# Editing a minibinder against an aminoacyl-tRNA synthetase anticodon-binding domain

The target was a class I aminoacyl-tRNA synthetase anticodon-binding domain-containing protein from Candidatus Wildermuthbacteria, possibly just one domain of it.

Target sequence: MVPEKLKLFKEKLPKYKIKATGEIIAFDWLEKVVAIYQERLKKLSEISELAGFFLRDNLEYETELLKWQNMTDREVIGSLERVEEIIKFISENDWTQDNLEKSLIAKAEKDMQQRKVGSKGELLWPLRVALTGKKASAGPFEVAAILGREKTLKRIKEAMENCRKQHF

Starting binder (86 residues): SLDYYKEKFEIYLEEIEENPEYYEYYLEKIDEVQEEAIEAIEIIIDDDDDDDDDEEVLILLMYFAAAVLFAERQYEKKFGLKRHHQ

This is the structural model for those sequences.
Amino acid sequence: MVPEKLKLFKEKLPKYKIKATGEIIAFDWLEKVVAIYQERLKKLSEISELAGFFLRDNLEYETELLKWQNMTDREVIGSLERVEEIIKFISENDWTQDNLEKSLIAKAEKDMQQRKVGSKGELLWPLRVALTGKKASAGPFEVAAILGREKTLKRIKEAMENCRKQHF
Amino acid sequence: SLDYYKEKFEIYLEEIEENPEYYEYYLEKIDEVQEEAIEAIEIIIDDDDDDDDDEEVLILLMYFAAAVLFAERQYEKKFGLKRHHQ
């Protein structure tokens, strides 16, 4: 029983066209972003720091952040390539938190059984950082589902390119 | 800058949380701030000379979404249990 005034708040807000890219941001998408943090937020001011990465066109972070424990840049690129290979075949209609999680957890378990990685963190930590630029964030599957297929794949590719540009 | 509107949303939402019996009063204050902010955003949209405002406007729109979510949460906390009691 949400008051009628709250429904009118939503209806008054315009869709916003991003001038730099032409993308149109609808208010209902912003509601999905904020809903991730619904139980955590004590003050409104926290939302910019916690969720601002959803809104940025390009993330800025030190590429060292992509490394789980003692991973090398090559191992980071390898992990992100494996993630990309799995999820690029998931259609936009099937791009959900559950489908992403099932696919990537199954891959992480297979990689551990084949001794390609020592833990799931080696596969999933680079993904978290590629999507958020943060070491503490909402889970990577929830973030990827909200970002959508195109933005998720773009951020994964950008993270790999940034690692390749580091010449040590 | 749009920081003025963000600060006002923060103040009124804190007041709702601290003083839930004044919910409707502070909701009206938030509505007034929203109307002012929409006018400011429309000026920015109409000014097509400068496209480095995108992040600032998007952050303010995210503040709108968060303000609505907080107000809904406080309403449900205040009245939701009574609605489910028969």
């Amino acid at each position: 029983m949400v008051p009628e005034k709250l429904k009118l708040f939503k209806e008054k807000l315009p869709k916003y066209k991003i001038k730099a890219t032409g993308e149109i941001i609808a208010f209902d998408w912003l509601e999905k972003v904020v809903a991730i943090y619904q139980e955590r937020l004590k003050k409104l001011s926290e939302i910019s720091e916690l969720a601002g990465f959803f809104l940025r066109d390009n993330l800025e972070y030190e590429t060292e952040l992509l490394k789980w424990q003692n991973m090398t840049d090559r191992e980071v690129i390898g992990s992100l390539e494996r993630v990309e290979e799995i999820i690029k075949f998931i259609s936009e209609n099937d791009w959900t938190q559950d489908n992403l999680e099932k696919s990537l957890i199954a891959k992480a378990e297979k990689d551990m059984q084949q001794r390609k990685v020592g833990s799931k963190g080696e596969l999933l930590w680079p993904l978290r950082v590629a999507l958020t630029g943060k070491k503490a964030s909402a889970g990577p599957f929830e973030v990827a589902a909200i970002l959508g297929r195109e933005k998720t794949l773009k951020r994964i590719k950008e993270a790999m390119e940034n690692c390749r540009k580091q010449h040590f | 800058s749009l920081d003025y509107y963000k600060e006002k949303f923060e103040i009124y939402l804190e007041e709702i949380e601290e003083n839930p019996e004044y919910y409707e009063y502070y909701l009206e204050k938030i509505d007034e701030v929203q109307e002012e902010a929409i006018e400011a955003i429309e000026i920015i949209i109409d000014d097509d000379d400068d496209d480095d405002d995108d992040e600032e406007v998007l952050i303010l729109l995210m503040y709108f979404a968060a303000a609505v979510l907080f107000a809904e949460r406080q309403y449900e906390k205040k009245f939701g249990l009574k609605r489910h009691h028969q």

The site was mostly helical, with hydrophobic target residues such as F9, F27, L30, V34, L44 and L55, several lysines, and a strand carrying Y16 and I18. Every structure and change in binding here was computed, not measured. Each round edited the best design so far, called the parent sequence. Residues belong to the binder unless marked as the target's.

## Round 1

Here's what E10->D + Y23->F + L58->H did to this binder: it lowered predicted affinity. The variant could not be placed reliably on the target and was dropped. L58, in helix 3, had rested against target Y16, I18, I25 and L55, where a polar histidine plausibly fits badly. However, E10 had touched target L44 and S45, and Y23 had grazed target L6, so the cause wasn't isolated.

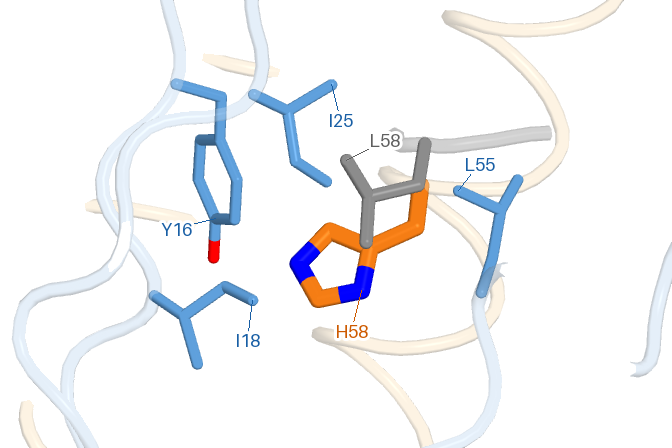
L58->H beside target Y16, I18, I25 and L55, with the old side chain gray, the new one orange and target residues blue. Each close-up shows one of several predicted models, with close polar atoms joined by dashes; the text counts only contacts that most of the models share.

## Round 2

The D31->E variant was about level with the parent sequence in predicted binding, and wasn't kept. The longer acid in helix 2 retained contact with target F9 and the salt bridge to target K12, but lost target K5. That second bridge was apparently dispensable.

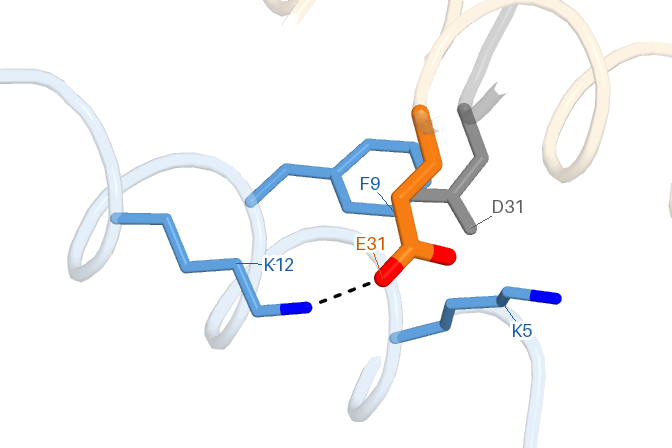
D31->E with target K5, F9 and K12.

## Round 3

With D31->Q + Y63->F applied, predicted binding was maintained, so the parent sequence stayed. Q31 traded its salt bridges for a hydrogen bond to the backbone of target K5. F63, in helix 3, still lay against target L44 and I47 and added target S45. Neither the charge nor the hydroxyl looked essential.

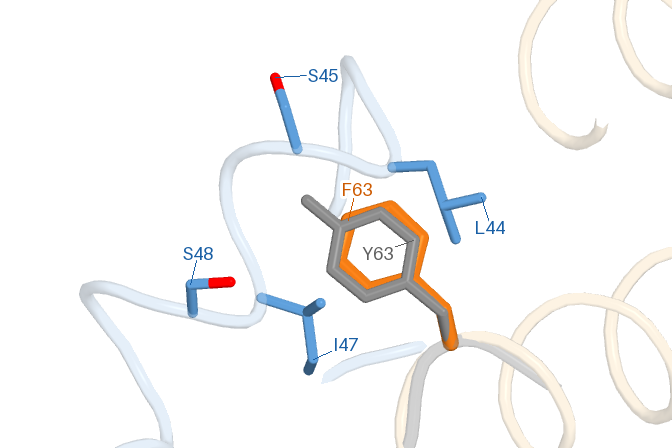
Y63->F with target L44, S45, I47 and S48.

## Round 4

A65->I improved predicted binding and was carried forward. In helix 3, alanine had touched target F27, L30 and E31; isoleucine kept those and reached target V34. The larger branched side chain probably filled spare hydrophobic space. The gain came even though D31 lost its salt bridge to target K12.

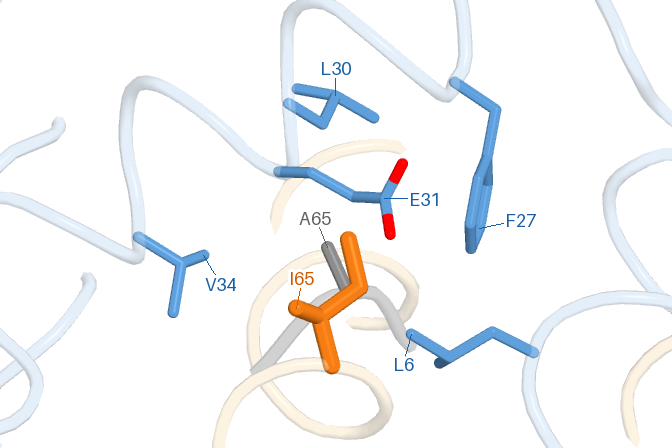
A65->I among target L6, F27, L30, E31 and V34.

## Round 5

With Y63->I, computed affinity stayed about where it was, and the edit wasn't adopted. Isoleucine gave up the tyrosine's contact with target S45, including a hydrogen bond to its backbone, but held target L44 and I47. Hydrophobic cover seemed to be enough here, aromatic or not.

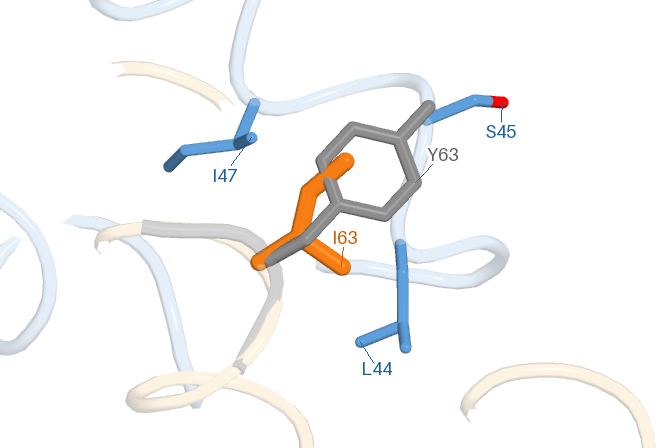
Y63->I with target L44, S45 and I47.

## Round 6

When E55->Y was applied, the modelled interaction weakened, so the edit was discarded. E55, early in helix 3, had formed a salt bridge with target R56. Tyrosine instead leaned on target G52, L55 and R56, which presumably didn't make up for the charge pairing. I38 and I41 also lost contact with target F9 and L13, respectively.

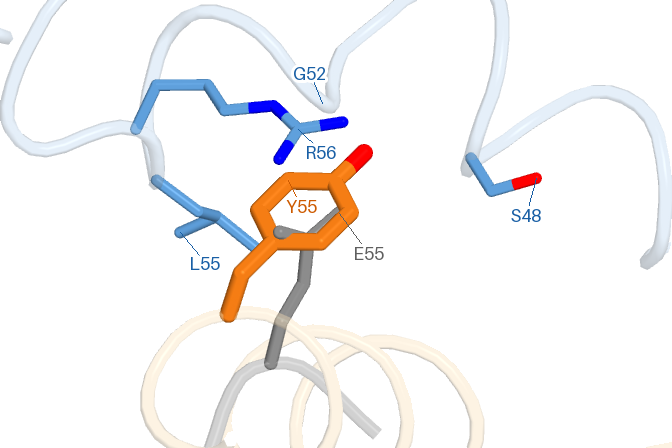
E55->Y near target S48, G52, L55 and R56.

## Round 7

Here's what L61->M + L69->Y + F70->K did: it raised predicted affinity and gave a new parent sequence. All three sat in helix 3. Flexible M61 added target F27 to the leucine's contacts with target F9 and L30. Y69 kept target Q38 and reached target L6. F70 had only brushed target L41, whereas K70 hydrogen-bonded to the backbone of target L41 and K42. Any of these could have helped.

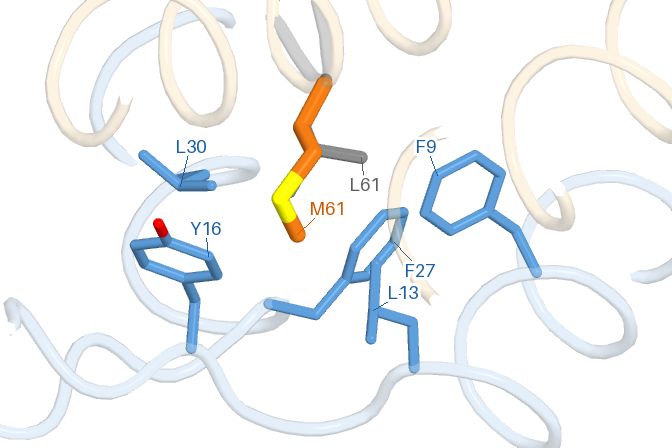
L61->M among target F9, L13, Y16, F27 and L30.

## Round 8

The I65->F variant was predicted to bind more weakly than the parent sequence and was set aside. Both side chains touched target L6, F27, L30, E31 and V34, so their partners don't explain the drop. Given round 4, the pocket may want more bulk than alanine but suit a rigid ring poorly.

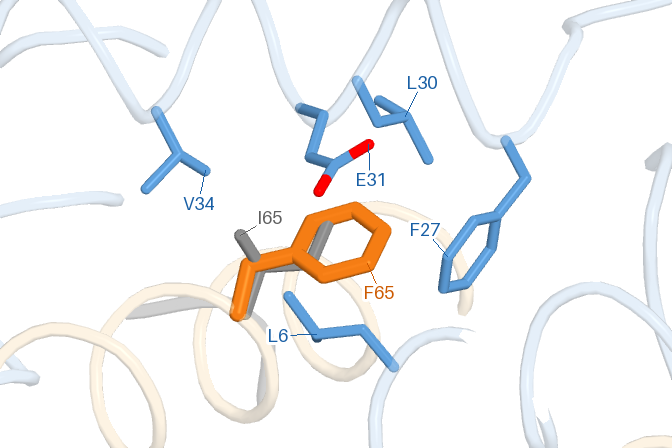
I65->F among target L6, F27, L30, E31 and V34.

## Round 9

With I59->S applied, binding was expected to hold steady, and isoleucine stayed. Serine replaced this helix 3 residue's packing against target S48 with a hydrogen bond, apparently an even trade. E55 lost its bridge to target R56 with no net cost, so that bridge alone may not explain round 6.

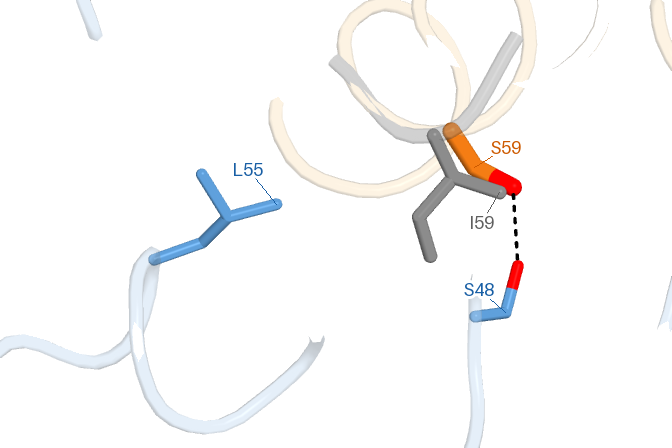
I59->S near target S48 and L55.

## Round 10

I45->E had no clear effect on predicted binding and wasn't retained. At the end of helix 2, glutamate still lay against target Y16 and added a hydrogen bond to the backbone of target K17. This spot beside the strand seemed to accept either chemistry.

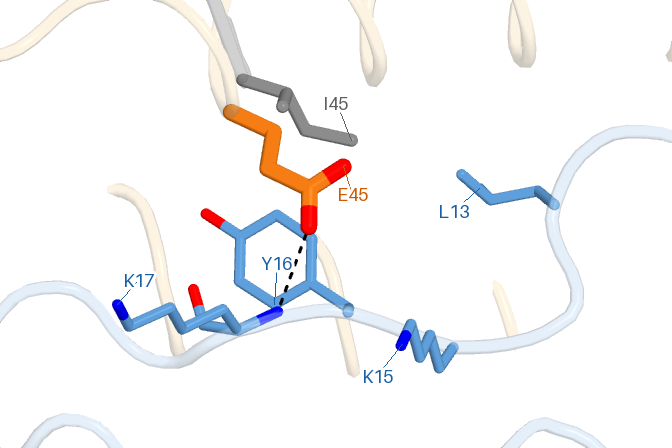
I45->E near target L13, K15, Y16 and K17.

## Round 11

With E10->R + L58->F, predicted affinity fell, and the parent sequence stood. E10, in helix 1, had touched target K43 and L44 and hydrogen-bonded to the backbone of target L44 and S45. Arginine only skimmed target L44, perhaps repelled by the neighboring lysine. F58 kept all the leucine's partners, though its bulk could also have contributed.

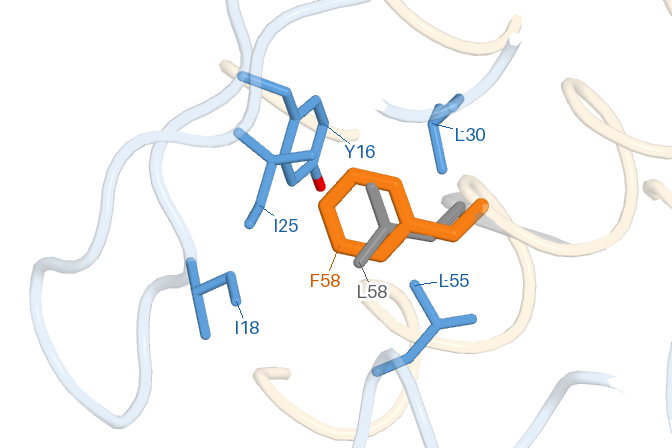
L58->F among target Y16, I18, I25, L30 and L55.

## Round 12

When E10->Q + D53->S was applied, the computed interaction strengthened, and both edits were carried forward. Q10 kept the packing and backbone hydrogen bond with target L44 but let go of target K43 and S45. At the start of helix 3, D53 had grazed target Y16, while S53 made no lasting contact.

Elsewhere, Q34 gained a hydrogen bond to the backbone of target F9, and I38 and I41 reached target L8 and F9. The same gains accompanied the drop in round 11, so they are an incomplete explanation. Removing negative charge may have helped, but neither edit was tested alone.

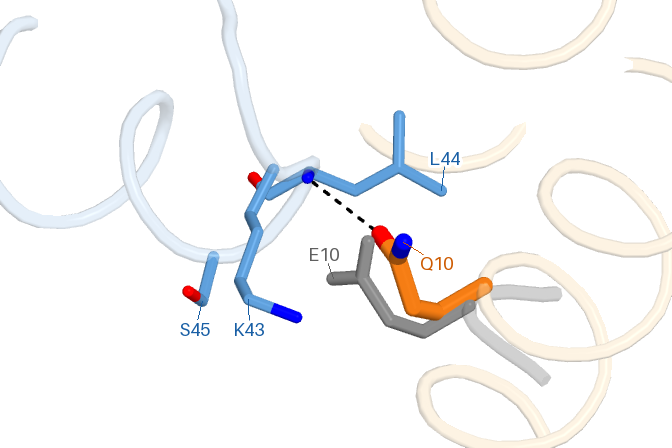
E10->Q with target K43, L44 and S45.

## Round 13

Here's what F9->A + Q34->N + R83->N did: it lowered predicted affinity, and the set was dropped. Q34, in helix 2, had touched target L8 and F9 and bonded to the latter's backbone, while the shorter asparagine held neither. That is the likeliest cause, since binder position 9 was marginal to the interface and loop position 83 had no stable contact. Losing the binder's own F9 might also have loosened its fold.

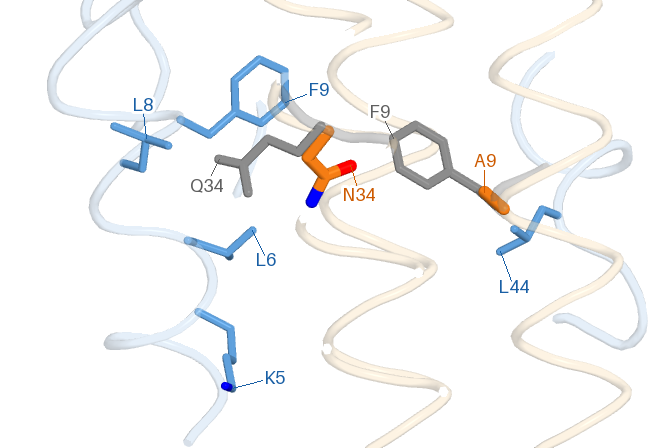
Q34->N and F9->A with target K5, L6, L8, F9 and L44.

## Round 14

The D31->E variant again matched its parent sequence in predicted binding and wasn't kept. By now D31 hardly reached target K5. Glutamate restored a salt bridge to it without clear benefit, perhaps because water competes well for surface charges.

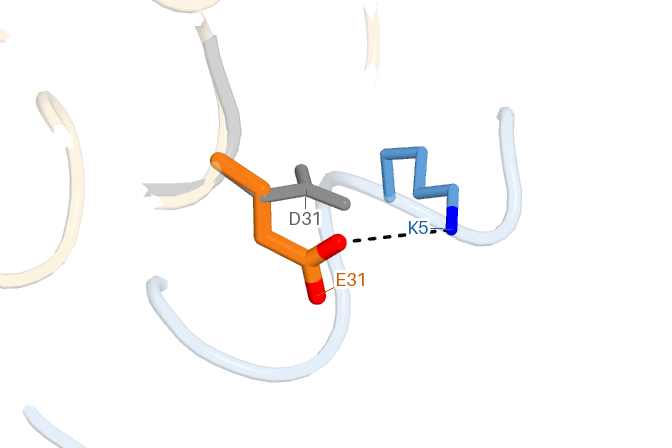
D31->E with target K5.

## Round 15

With E35->D + I38->E + D48->E applied, predicted binding was roughly maintained, leaving the parent sequence in place. In helix 2, D35 and E38 both lost target L8 and formed salt bridges with target K12, while E38 kept target F9. In the loop, E48 came just within reach of target K19. New charge pairs may have offset the lost packing and Q34's lost hydrogen bond.

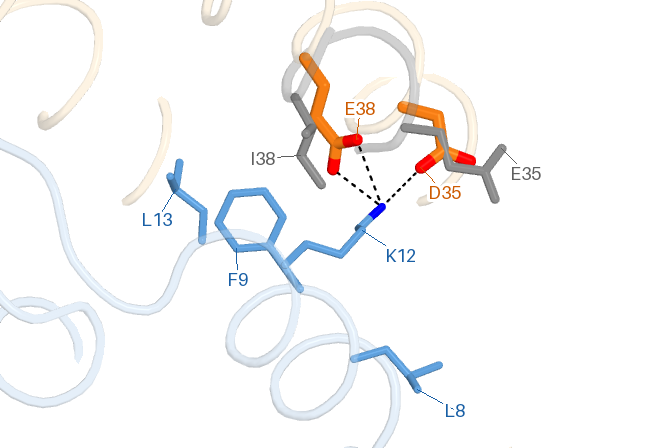
I38->E and E35->D with target L8, F9, K12 and L13.

## Round 16

Q34->Y weakened predicted binding and was discarded. Tyrosine still touched target F9 but lost the hydrogen bond to its backbone and the contact with target L8. I38 and I41 shed hydrophobic contacts too, suggesting that the ring unsettled this face of helix 2.

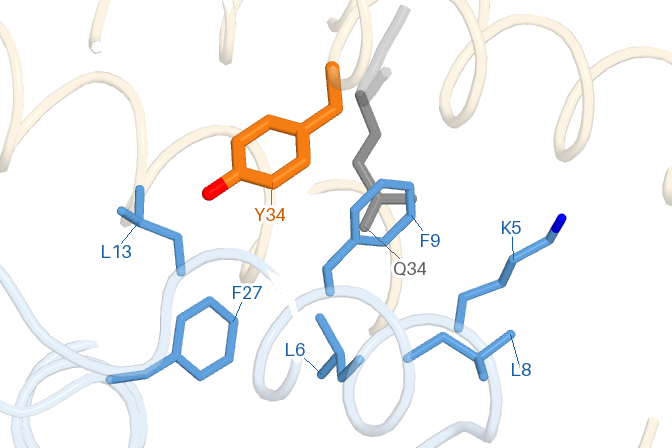
Q34->Y near target K5, L6, L8, F9, L13 and F27.

## Round 17

With Q34->Y + A67->V + Y69->L, modelled affinity stayed about the same, and nothing was adopted. This time Y34 did bond to the backbone of target F9, and it touched target K12. In helix 3, V67 pressed against target L44, which alanine had only brushed, and L69 exchanged target V2 for target L6. The added edits apparently offset the tyrosine's cost, though their shares are unknown.

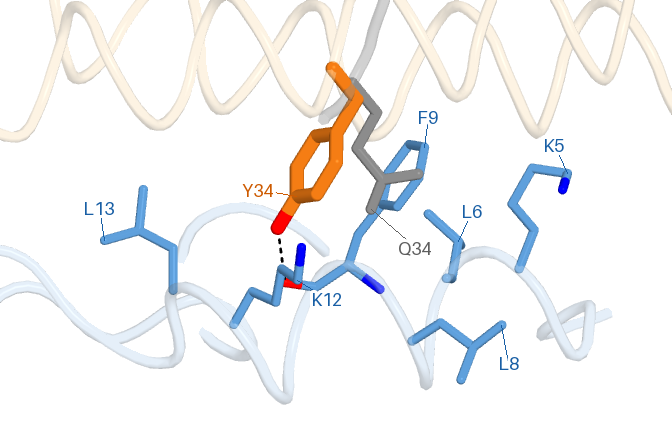
Q34->Y near target K5, L6, L8, F9, K12 and L13.

## Round 18

When I38->E + D52->V was applied, the predicted interaction weakened, so the parent sequence was retained. E38 kept target F9 but lost target L8 and K12, without the salt bridge it made in round 15. Q34 also lost its hydrogen bond again. In the loop, V52 gained a backbone hydrogen bond to target K19. Uncompensated loss of helix 2 packing is a plausible cause, but the valine may share responsibility.

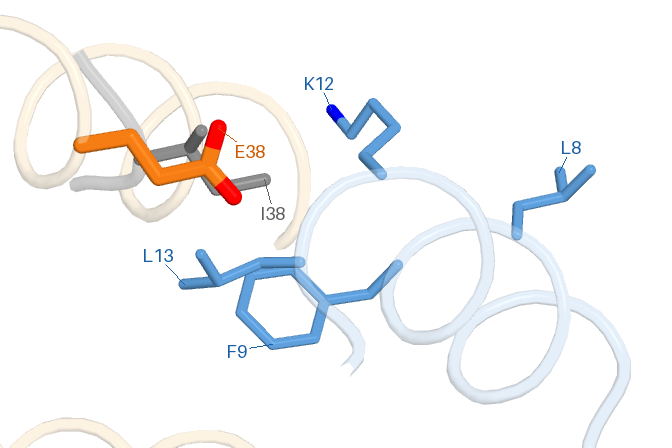
I38->E with target L8, F9, K12 and L13.

## The final design

The best design came from round 12 and carried E10->Q + D53->S + L61->M + A65->I + L69->Y + F70->K. Its predicted binding was far better than the starting binder's, with a confidently modelled interface.

Final sequence: SLDYYKEKFQIYLEEIEENPEYYEYYLEKIDEVQEEAIEAIEIIIDDDDDDDSDEEVLILMMYFIAAVYKAERQYEKKFGLKRHHQ

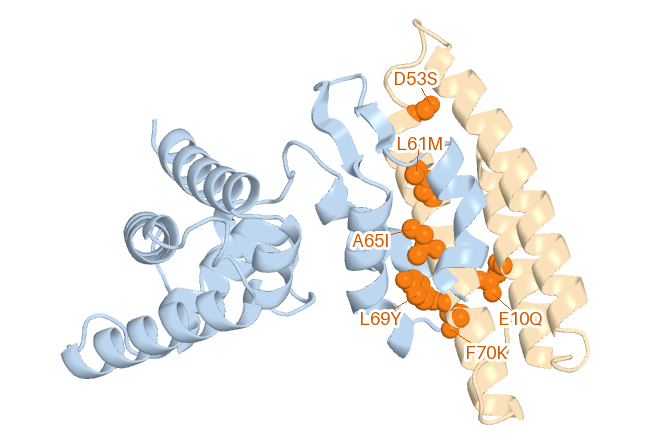
The final complex, with the target pale blue, the binder pale orange and side chains that differ from the start as orange spheres.

## What this target wants from a binder

The predictions favored a hydrophobic helix 3, with L58, M61, M62 and I65 covering the surface around target Y16, F27, L30, V34 and L55. The clearest single lesson was position 65, where isoleucine beat both alanine and phenylalanine. Position 63 accepted aromatic or aliphatic cover for target L44 and I47.

Around that core, they favored polar side chains that reach the target's backbone: Q10, Q34 and K70, although Q10 and K70 arrived with other edits, as did M61 and Y69. I38 and I41 supplied hydrophobic cover for target F9, E55 paired with target R56, and D54 and the preceding loop held the region around target Y16 and K19. Positions 31, 45 and 59 tolerated the substitutions tried.

The predictions argued against phenylalanine at 65, tyrosine at 55 and tyrosine alone at 34. Evidence from combined edits also suggested caution with replacing L58, shortening Q34, or putting aspartate or arginine at 10 or glutamate at 38. Extra salt bridges to target K5 and K12 brought no clear predicted gain.